Antibody Fv variants against a Bacillota putative Se/S carrier protein-like domain

The starting antibody covers a mixed surface on its target, a putative Se/S carrier protein-like domain-containing protein from Bacillota. The site spans a helix bearing threonine, methionine and glutamate, largely hydrophobic strand residues, and neighbouring loops.

Target: MREKKLWLIITFHTTTAAMAMEAMCAAKNLPGRLIPVPREITAGCGMSWRAPVESREKLVSAAAEAGIAVDGTYELML

Starting Fv: VH: QVQLQQSGPRLVRPSQTLSLTCAISGDSVSNKYAYDSWIRQSPSRGLEWLGRTFYLSEWYNDYAVSVKSRITVNPDTSRNQFTLQLNSVTPEDTALYYCARVVYILGPDGGTAEHYWGQGTLVTVSS VL: QSALTQPASVSGSPGQSITISCTGTSSDVRYLDNANWYQQHPDKAPKVLLYEVTNRPSGVSSRFSGSKSGNTASLTISGLQAEDQADYHCSSPTDRYSFVFGGGTKLTVL

Computed backbone of the complex, before any changes:
Amino acid sequence: MREKKLWLIITFHTTTAAMAMEAMCAAKNLPGRLIPVPREITAGCGMSWRAPVESREKLVSAAAEAGIAVDGTYELML
Amino acid sequence: QVQLQQSGPRLVRPSQTLSLTCAISGDSVSNKYAYDSWIRQSPSRGLEWLGRTFYLSEWYNDYAVSVKSRITVNPDTSRNQFTLQLNSVTPEDTALYYCARVVYILGPDGGTAEHYWGQGTLVTVSS
Amino acid sequence: QSALTQPASVSGSPGQSITISCTGTSSDVRYLDNANWYQQHPDKAPKVLLYEVTNRPSGVSSRFSGSKSGNTASLTISGLQAEDQADYHCSSPTDRYSFVFGGGTKLTVL
């Protein structure tokens, strides 16, 4: 059984925004990766960004600076 | 230029497995900015999305609830294609089957999505 | 019943504008932020007109525009032309990691 860990989950309104997040994070060496939205979360887009919880401020600030519209942020045991 | 080419049988007997292939040219099936889906169309049911495959550091699938117990969509990176397998078919699975791809292209002004469809394959399920 | 409801048919005259609606009818399709619109001529594959409600792929005329309000997405075709006579479909992702299509709308240009 895989041991669960607390993760930051960032959601998006559209698939285009989720893909833009991945491209921006790759270009800037920011942590995380795209995953399908966890079942615990209802979102308009089925993709989310999973990252270490300590990276929340950095990721939210980078997304805002890049003009990437986020829907919400969550912390979940996955 | 991305193109999708479908292949597979046009007649399948009841209880057998329907297998179709969609070959991709001009892009990789493992492009992380792409989704590859199967969709079918019949007069009685209209357009039905069946399932998709996509790659985000690992492979994922999503399947329509109505066929989830019978469907598999597999990528094949060596042949740059993806397949549909639908088990235990009945005459109600008679339809025009399409493969479709969406590719998200990101640029300085934001992003666009490019959509591609295969030519369609009419599959008849009959004894 | 489909989770997305479209009128079965609409009609218009050349030069007019018409609007086709697509309404979510179940909890699974409450959010139409990713609604797509498709045009389908007889014996042809569907062609995407709009994705994510308002976005036109390259090569799609600006006569096609989209919007949403609440639980309804809308496709508007301005300056109707004879070649716009076709079937029009909407789609949306669902809360269950699936996609659904509306039942389709036949547009007749009179």
């Amino acid at each position: 059984m895989r041991e669960k860990k607390l993760w930051l989950i960032i959601t998006f309104h559209t698939t285009t925004a989720a893909m833009a997040m991945e491209a921006m994070c790759a270009a800037k060496n920011l942590p995380g990766r795209l995953i399908p939205v966890p079942r615990e979360i209802t979102a308009g887009c089925g993709m989310s960004w999973r990252a270490p919880v300590e990276s929340r401020e950095k990721l939210v600030s980078a997304a805002a600076e890049a003009g990437i519209a986020v829907d919400g942020t969550y912390e979940l045991m996955l | 230029q991305v193109q999708l080419q479908q292949s597979g049988p046009r007649l399948v007997r009841p209880s057998q497995t329907l297998s179709l292939t969609c070959a991709i040219s001009g892009d990789s099936v493992s492009n992380k900015y792409a989704y590859d889906s199967w969709i079918r169309q019949s007069p009685s049911r209209g357009l039905e999305w069946l399932g998709r495959t996509f790659y985000l550091s690992e492979w994922y699938n999503d399947y329509a609830v109505s066929v989830k117990s019978r469907i598999t969509v597999n990528p094949d990176t060596s042949r740059n294609q993806f397949t549909l397998q639908l088990n235990s078919v009945t005459p109600e699975d008679t339809a025009l089957y399409y493969c479709a791809r969406v590719v998200y292209i990101l640029g300085p002004d934001g992003g666009t999505a490019e959509h591609y469809w295969g030519q369609g394959t009419l599959v008849t399920v009959s004894s | 019943q489909s989770a997305l409801t479209q009128p079965a048919s609409v009609s218009g005259s050349p030069g007019q504008s018409i609007t086709i609606s697509c309404t979510g009818t179940s909890s699974d399709v409450r959010y139409l932020d990713n609604a797509n619109w498709y045009q389908q001529h007889p014996d042809k594959a569907p062609k995407v007109l709009l994705y994510e409600v308002t976005n036109r792929p390259s090569g799609v005329s600006s006569r096609f525009s989209g919007s949403k309000s609440g639980n309804t997405a809308s496709l508007t075709i301005s300056g109707l032309q004879a070649e716009d006579q076709a079937d029009y479909h909407c789609s949306s992702p669902t809360d269950r990691y699936s996609f659904v299509f509306g039942g389709g709308t036949k547009l007749t240009v009179l």

All structures are computed, and the binding outcomes are estimated from them rather than measured. Numbering is sequential along each chain. Binder residues carry the prefix VH or VL, and unprefixed residues belong to the target. The starting Fv serves as the first lead.

(1) VL E52M is paired with VL Y97L. The glutamate rests on Thr14 and hydrogen-bonds to Thr15 and Thr16, while the tyrosine bonds to the Val37 and Arg39 backbone. Predicted affinity decreases sharply, and the mutant is dropped. No reliable pose emerges, but neither new side chain can replace those hydrogen bonds, a plausible cost at one or both sites.

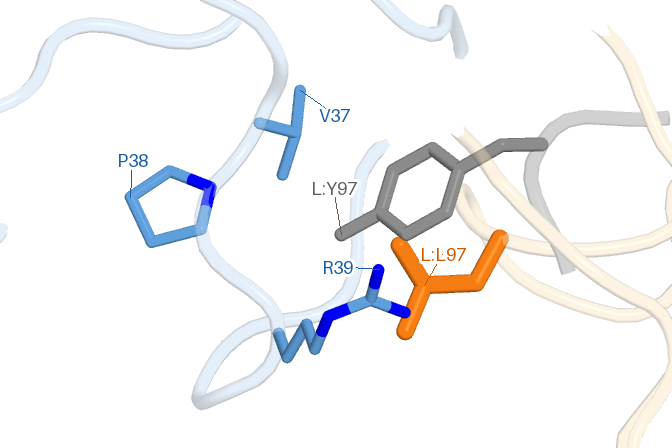
VL Y97L near Val37, Pro38 and Arg39, with the old side chain gray, the new one orange and target residues blue. Throughout, dashed lines are the polar contacts of just the one model drawn; the discussion ignores those that don't recur across predictions.

(2) VH Y35F alters a tyrosine lying against Thr15, Met19 and Met47, and VL Y97R replaces the one bonded to Val37 and Arg39. A large increase in predicted affinity makes this the current lead. The phenylalanine retains both methionines, and the arginine lies against Pro36. Shedding a hydroxyl may suit the nonpolar methionines, although this mutant cannot separate the two mutations.

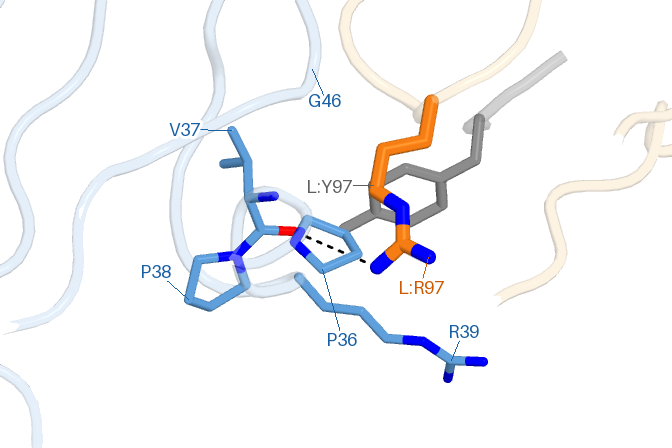
VL Y97R beside Pro36, Val37 and Arg39.

(3) VH G107S changes a CDR-H3 glycine with no stable target contact. Predicted affinity is essentially unchanged, so the glycine stays. The serine also fails to engage the target, which probably explains the result.

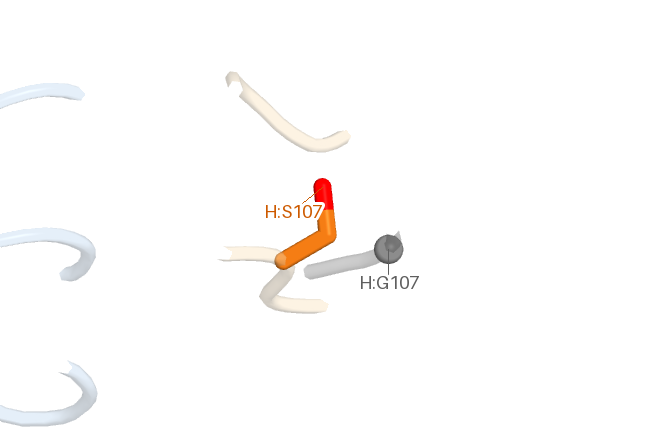
VH G107S, with no target residue close enough to draw.

(4) VH K32Y and VH L56W replace a lysine salt-bridged to Glu22 and a leucine touching Leu34 and Ile35. Predicted affinity decreases, and neither is kept. The tyrosine hydrogen-bonds to Glu22, and the tryptophan reaches Met19, Leu34 and Met47, while VH Phe54 loses Met47. The missing charge pair or crowding by the indole could be responsible.

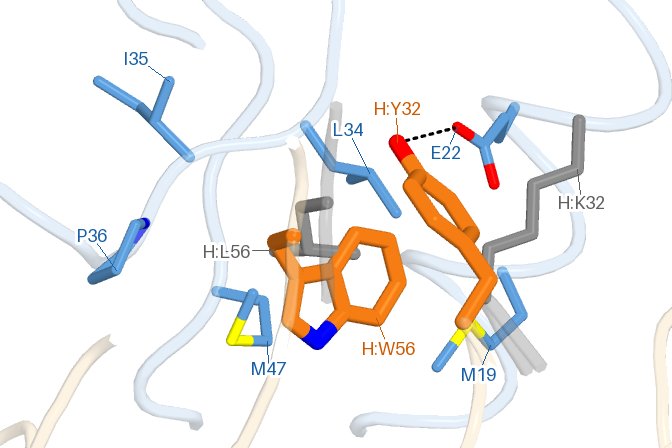
VH L56W and VH K32Y near Met19, Glu22, Leu34 and Met47.

(5) VL D33N neutralizes a CDR-L1 aspartate that touches and hydrogen-bonds to His13. Predicted affinity holds level, and the current lead stands. Asparagine preserves the hydrogen bond, suggesting that the charge is dispensable.

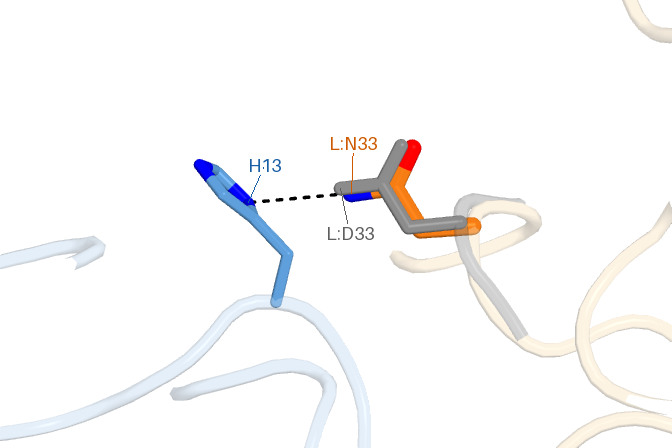
VL D33N next to His13.

(6) VH G111I adds a side chain at a CDR-H3 position lacking persistent contacts. Predicted affinity increases, and the mutation is carried forward. The isoleucine settles against Thr16, Met19 and Ala20. This added hydrophobic cover on the helix apparently outweighs the loss of contact between VH Leu106 and Met19.

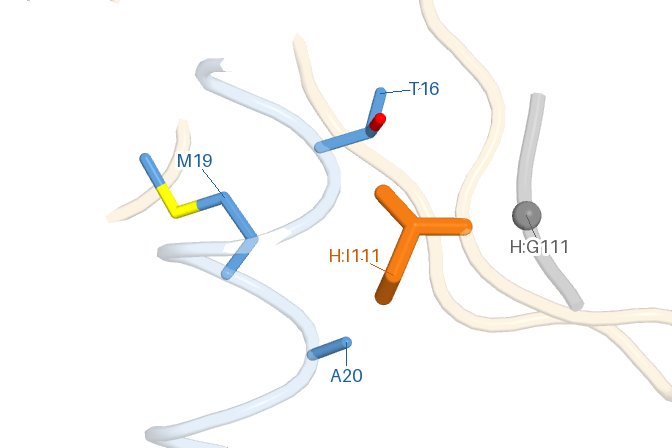
VH G111I with Thr16, Met19 and Ala20.

(7) VH Y33N shortens a residue resting on Met19, while VL R96P replaces a CDR-L3 arginine with no steady partner. The pair increases predicted affinity and joins the current lead. The asparagine still touches Met19, and the proline meets Val37, its backbone hydrogen-bonding to that of Gly46. VL Arg30 also gains a bond to the Thr42 backbone and a salt bridge with Asp71. Proline may hold the loop in a favorable shape, though its effect is not isolated.

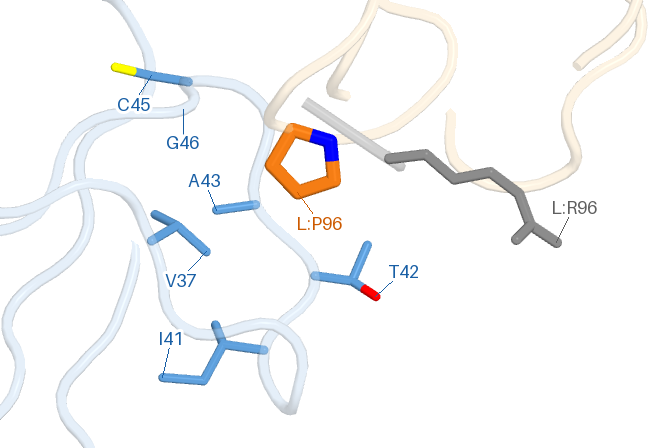
VL R96P near Val37, Thr42 and Gly46, with the previous binder superimposed on the new pose.

(8) VH K32Q removes the charge paired with Glu22, and VL Y51T shrinks a framework tyrosine that grazes Thr16. There is no clear change in predicted affinity, and neither is adopted. Both new residues lack stable contacts, so the Glu22 salt bridge appears to contribute little.

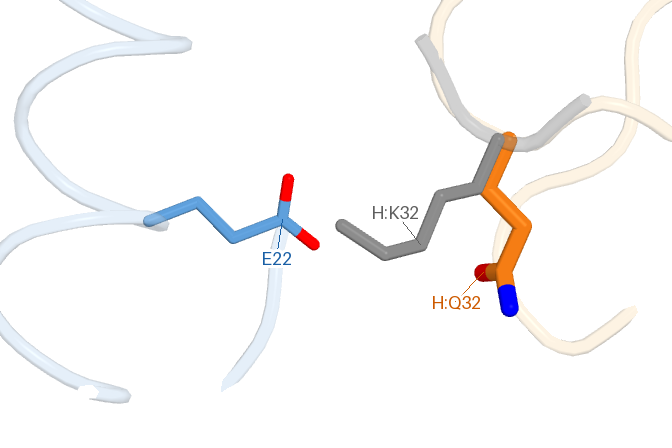
VH K32Q near Glu22.

(9) VH I111L reshapes the side chain on Thr16, Met19 and Ala20, and VL R30L replaces the arginine bonded to Thr42 and Asp71. The mutant is set aside because predicted affinity decreases. VH Leu111 keeps all three helix partners, whereas VL Leu30 has none on the target, making the arginine's lost polar interactions the likelier cause.

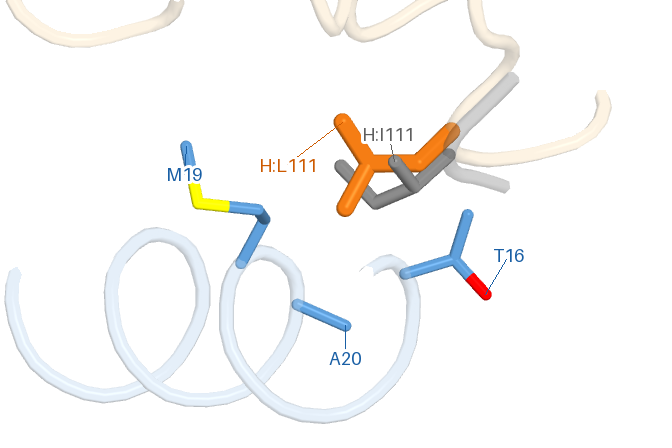
VH I111L beside Thr16, Met19 and Ala20.

(10) VL R97K exchanges the arginine on Pro36 for another cation. Predicted affinity stays about the same, and arginine is retained. The lysine touches Val37 and bonds to its backbone, apparently an even trade.

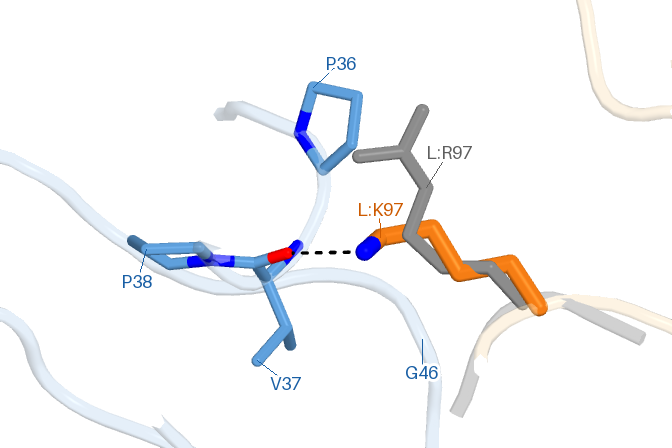
VL R97K with Pro36, Val37 and Pro38.

(11) VH N33K changes the asparagine on Met19, and VL E52L replaces the CDR-L2 glutamate bonded to Thr15 and Thr16. A decrease in predicted affinity leaves the current lead in place. The lysine gains a salt bridge with Glu22, but the leucine only rests on Thr14 and Thr16, and CDR-L1 loses hydrogen bonds to His13, Thr15 and Thr42. A carboxylate suits the exposed backbone amides at the start of a helix, so its removal may explain both this result and mutant 1.

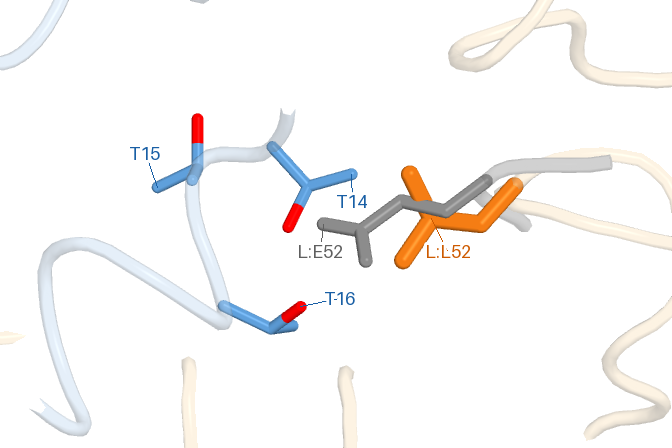
VL E52L at Thr14, Thr15 and Thr16.

(12) VH I111G and VL P96R restore two starting residues, replacing the isoleucine on the helix and the proline at Val37 and Gly46. Predicted affinity decreases, so both reversions are discarded. The glycine only skims Thr16, the arginine finds no lasting partner, and VL Arg30 loses Asp71. Losses at either site could account for the decline.

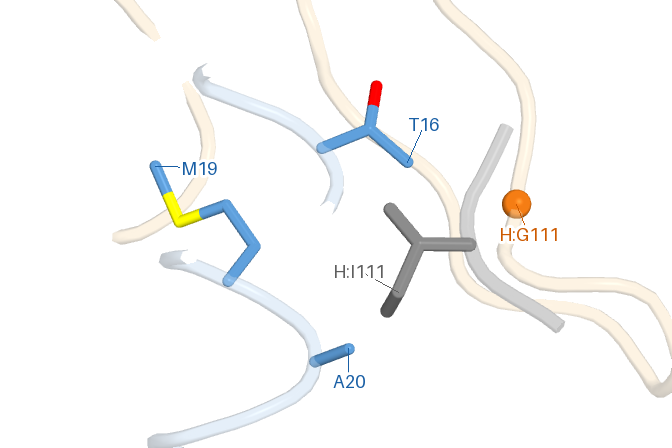
VH I111G with Thr16, Met19 and Ala20.

(13) VH L56M alters the CDR-H2 leucine on Leu34 and Ile35, and VL Y51F trims the tyrosine grazing Thr16. With predicted affinity about level, neither is taken up. The methionine trades Ile35 for Met47 and keeps a backbone hydrogen bond to Arg33, while the phenylalanine remains peripheral. A flexible chain of similar size seems to fit as well as leucine.

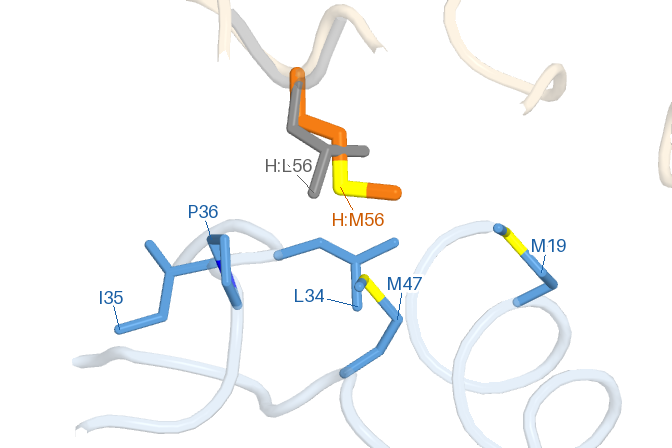
VH L56M near Leu34, Ile35 and Met47.

(14) VL R97Y returns the arginine on Pro36 to tyrosine. Predicted affinity is similar, and the current lead is unchanged. The tyrosine bonds to the backbone of Val37, Pro38 and Arg39 without evident benefit. This points to VH Y35F as the main source of the gain in mutant 2, although the surrounding sequence now differs.

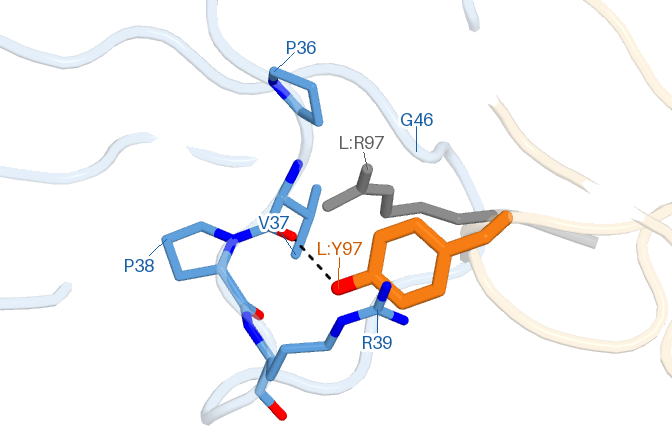
VL R97Y alongside Pro36, Val37, Pro38 and Arg39.

(15) VL P93R and VL P96R replace two CDR-L3 prolines, the first brushing Gly44 and the second engaging Val37 and Gly46. Together they decrease predicted affinity and are not kept. VL Arg93 bonds to Thr15 and touches Cys45, but VL Arg96 scarcely reaches Arg39, and the bridge from VL Arg30 to Asp71 disappears. The overlap with mutant 12 suggests that VL Pro96 helps seat the light chain.

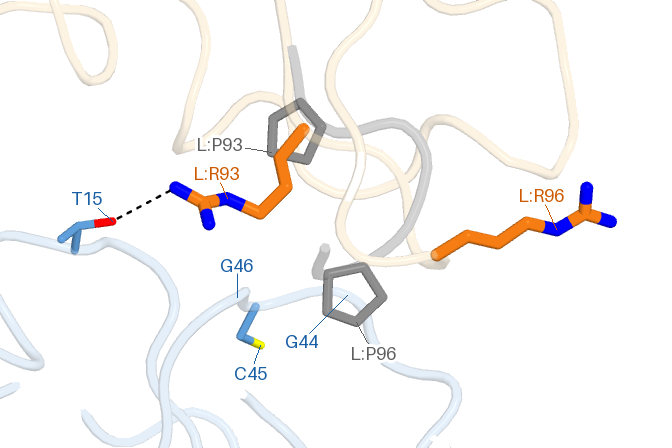
VL P96R and VL P93R near Thr15, Gly44, Cys45 and Gly46, with the previous binder superimposed on the new pose.

(16) VH I111L, at the contact with Thr16, Met19 and Ala20, is combined with VL R97G, which removes the side chain on Pro36. Predicted affinity shows no clear shift, and the current lead stands. The leucine holds Met19 and Ala20, and the glycine makes no stable contact. Both appear tolerated, further implicating VL R30L in mutant 9.

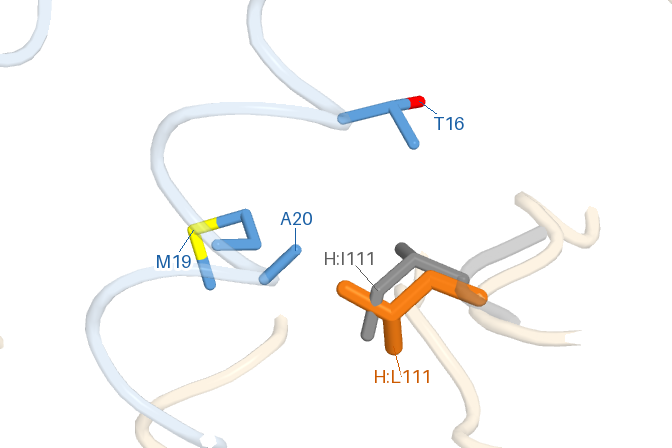
VH I111L near Thr16, Met19 and Ala20.

The best design overall is mutant 7, which carries VH Y33N, Y35F and G111I together with VL R96P and Y97R. Its interface is modelled with confidence, and its predicted affinity is far above that of the starting Fv.

Final Fv: VH: QVQLQQSGPRLVRPSQTLSLTCAISGDSVSNKNAFDSWIRQSPSRGLEWLGRTFYLSEWYNDYAVSVKSRITVNPDTSRNQFTLQLNSVTPEDTALYYCARVVYILGPDGITAEHYWGQGTLVTVSS VL: QSALTQPASVSGSPGQSITISCTGTSSDVRYLDNANWYQQHPDKAPKVLLYEVTNRPSGVSSRFSGSKSGNTASLTISGLQAEDQADYHCSSPTDPRSFVFGGGTKLTVL

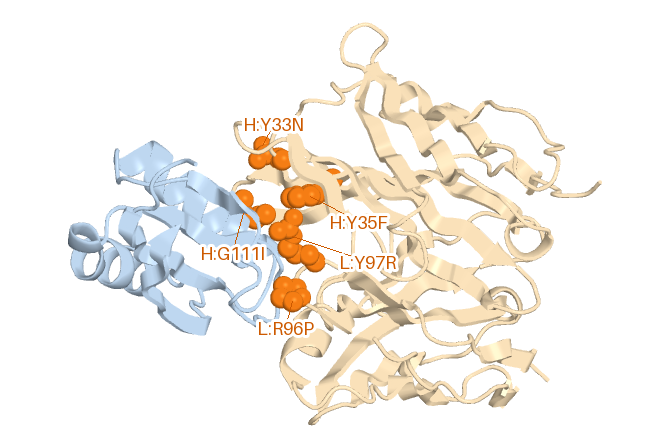
The final complex, with the target pale blue, the binder pale orange and side chains that differ from the start as orange spheres.

Against this target, the predictions favor nonpolar cover over Met19, Ala20 and Met47, supplied by isoleucine or leucine at VH 111 and probably by phenylalanine at VH 35. Around that patch they favor glutamate at VL 52 for Thr15 and Thr16, arginine at VL 30 for Thr42 and Asp71, and proline at VL 96 for Val37 and Gly46, each inferred from paired mutations. VL 97 accepts varied residues, and the charges at VH 32 and VL 33 appear optional. The predictions argue against making VL 30 or VL 52 hydrophobic, leaving glycine at VH 111, placing arginine at VL 96 and, more tentatively, enlarging VH 56 to tryptophan.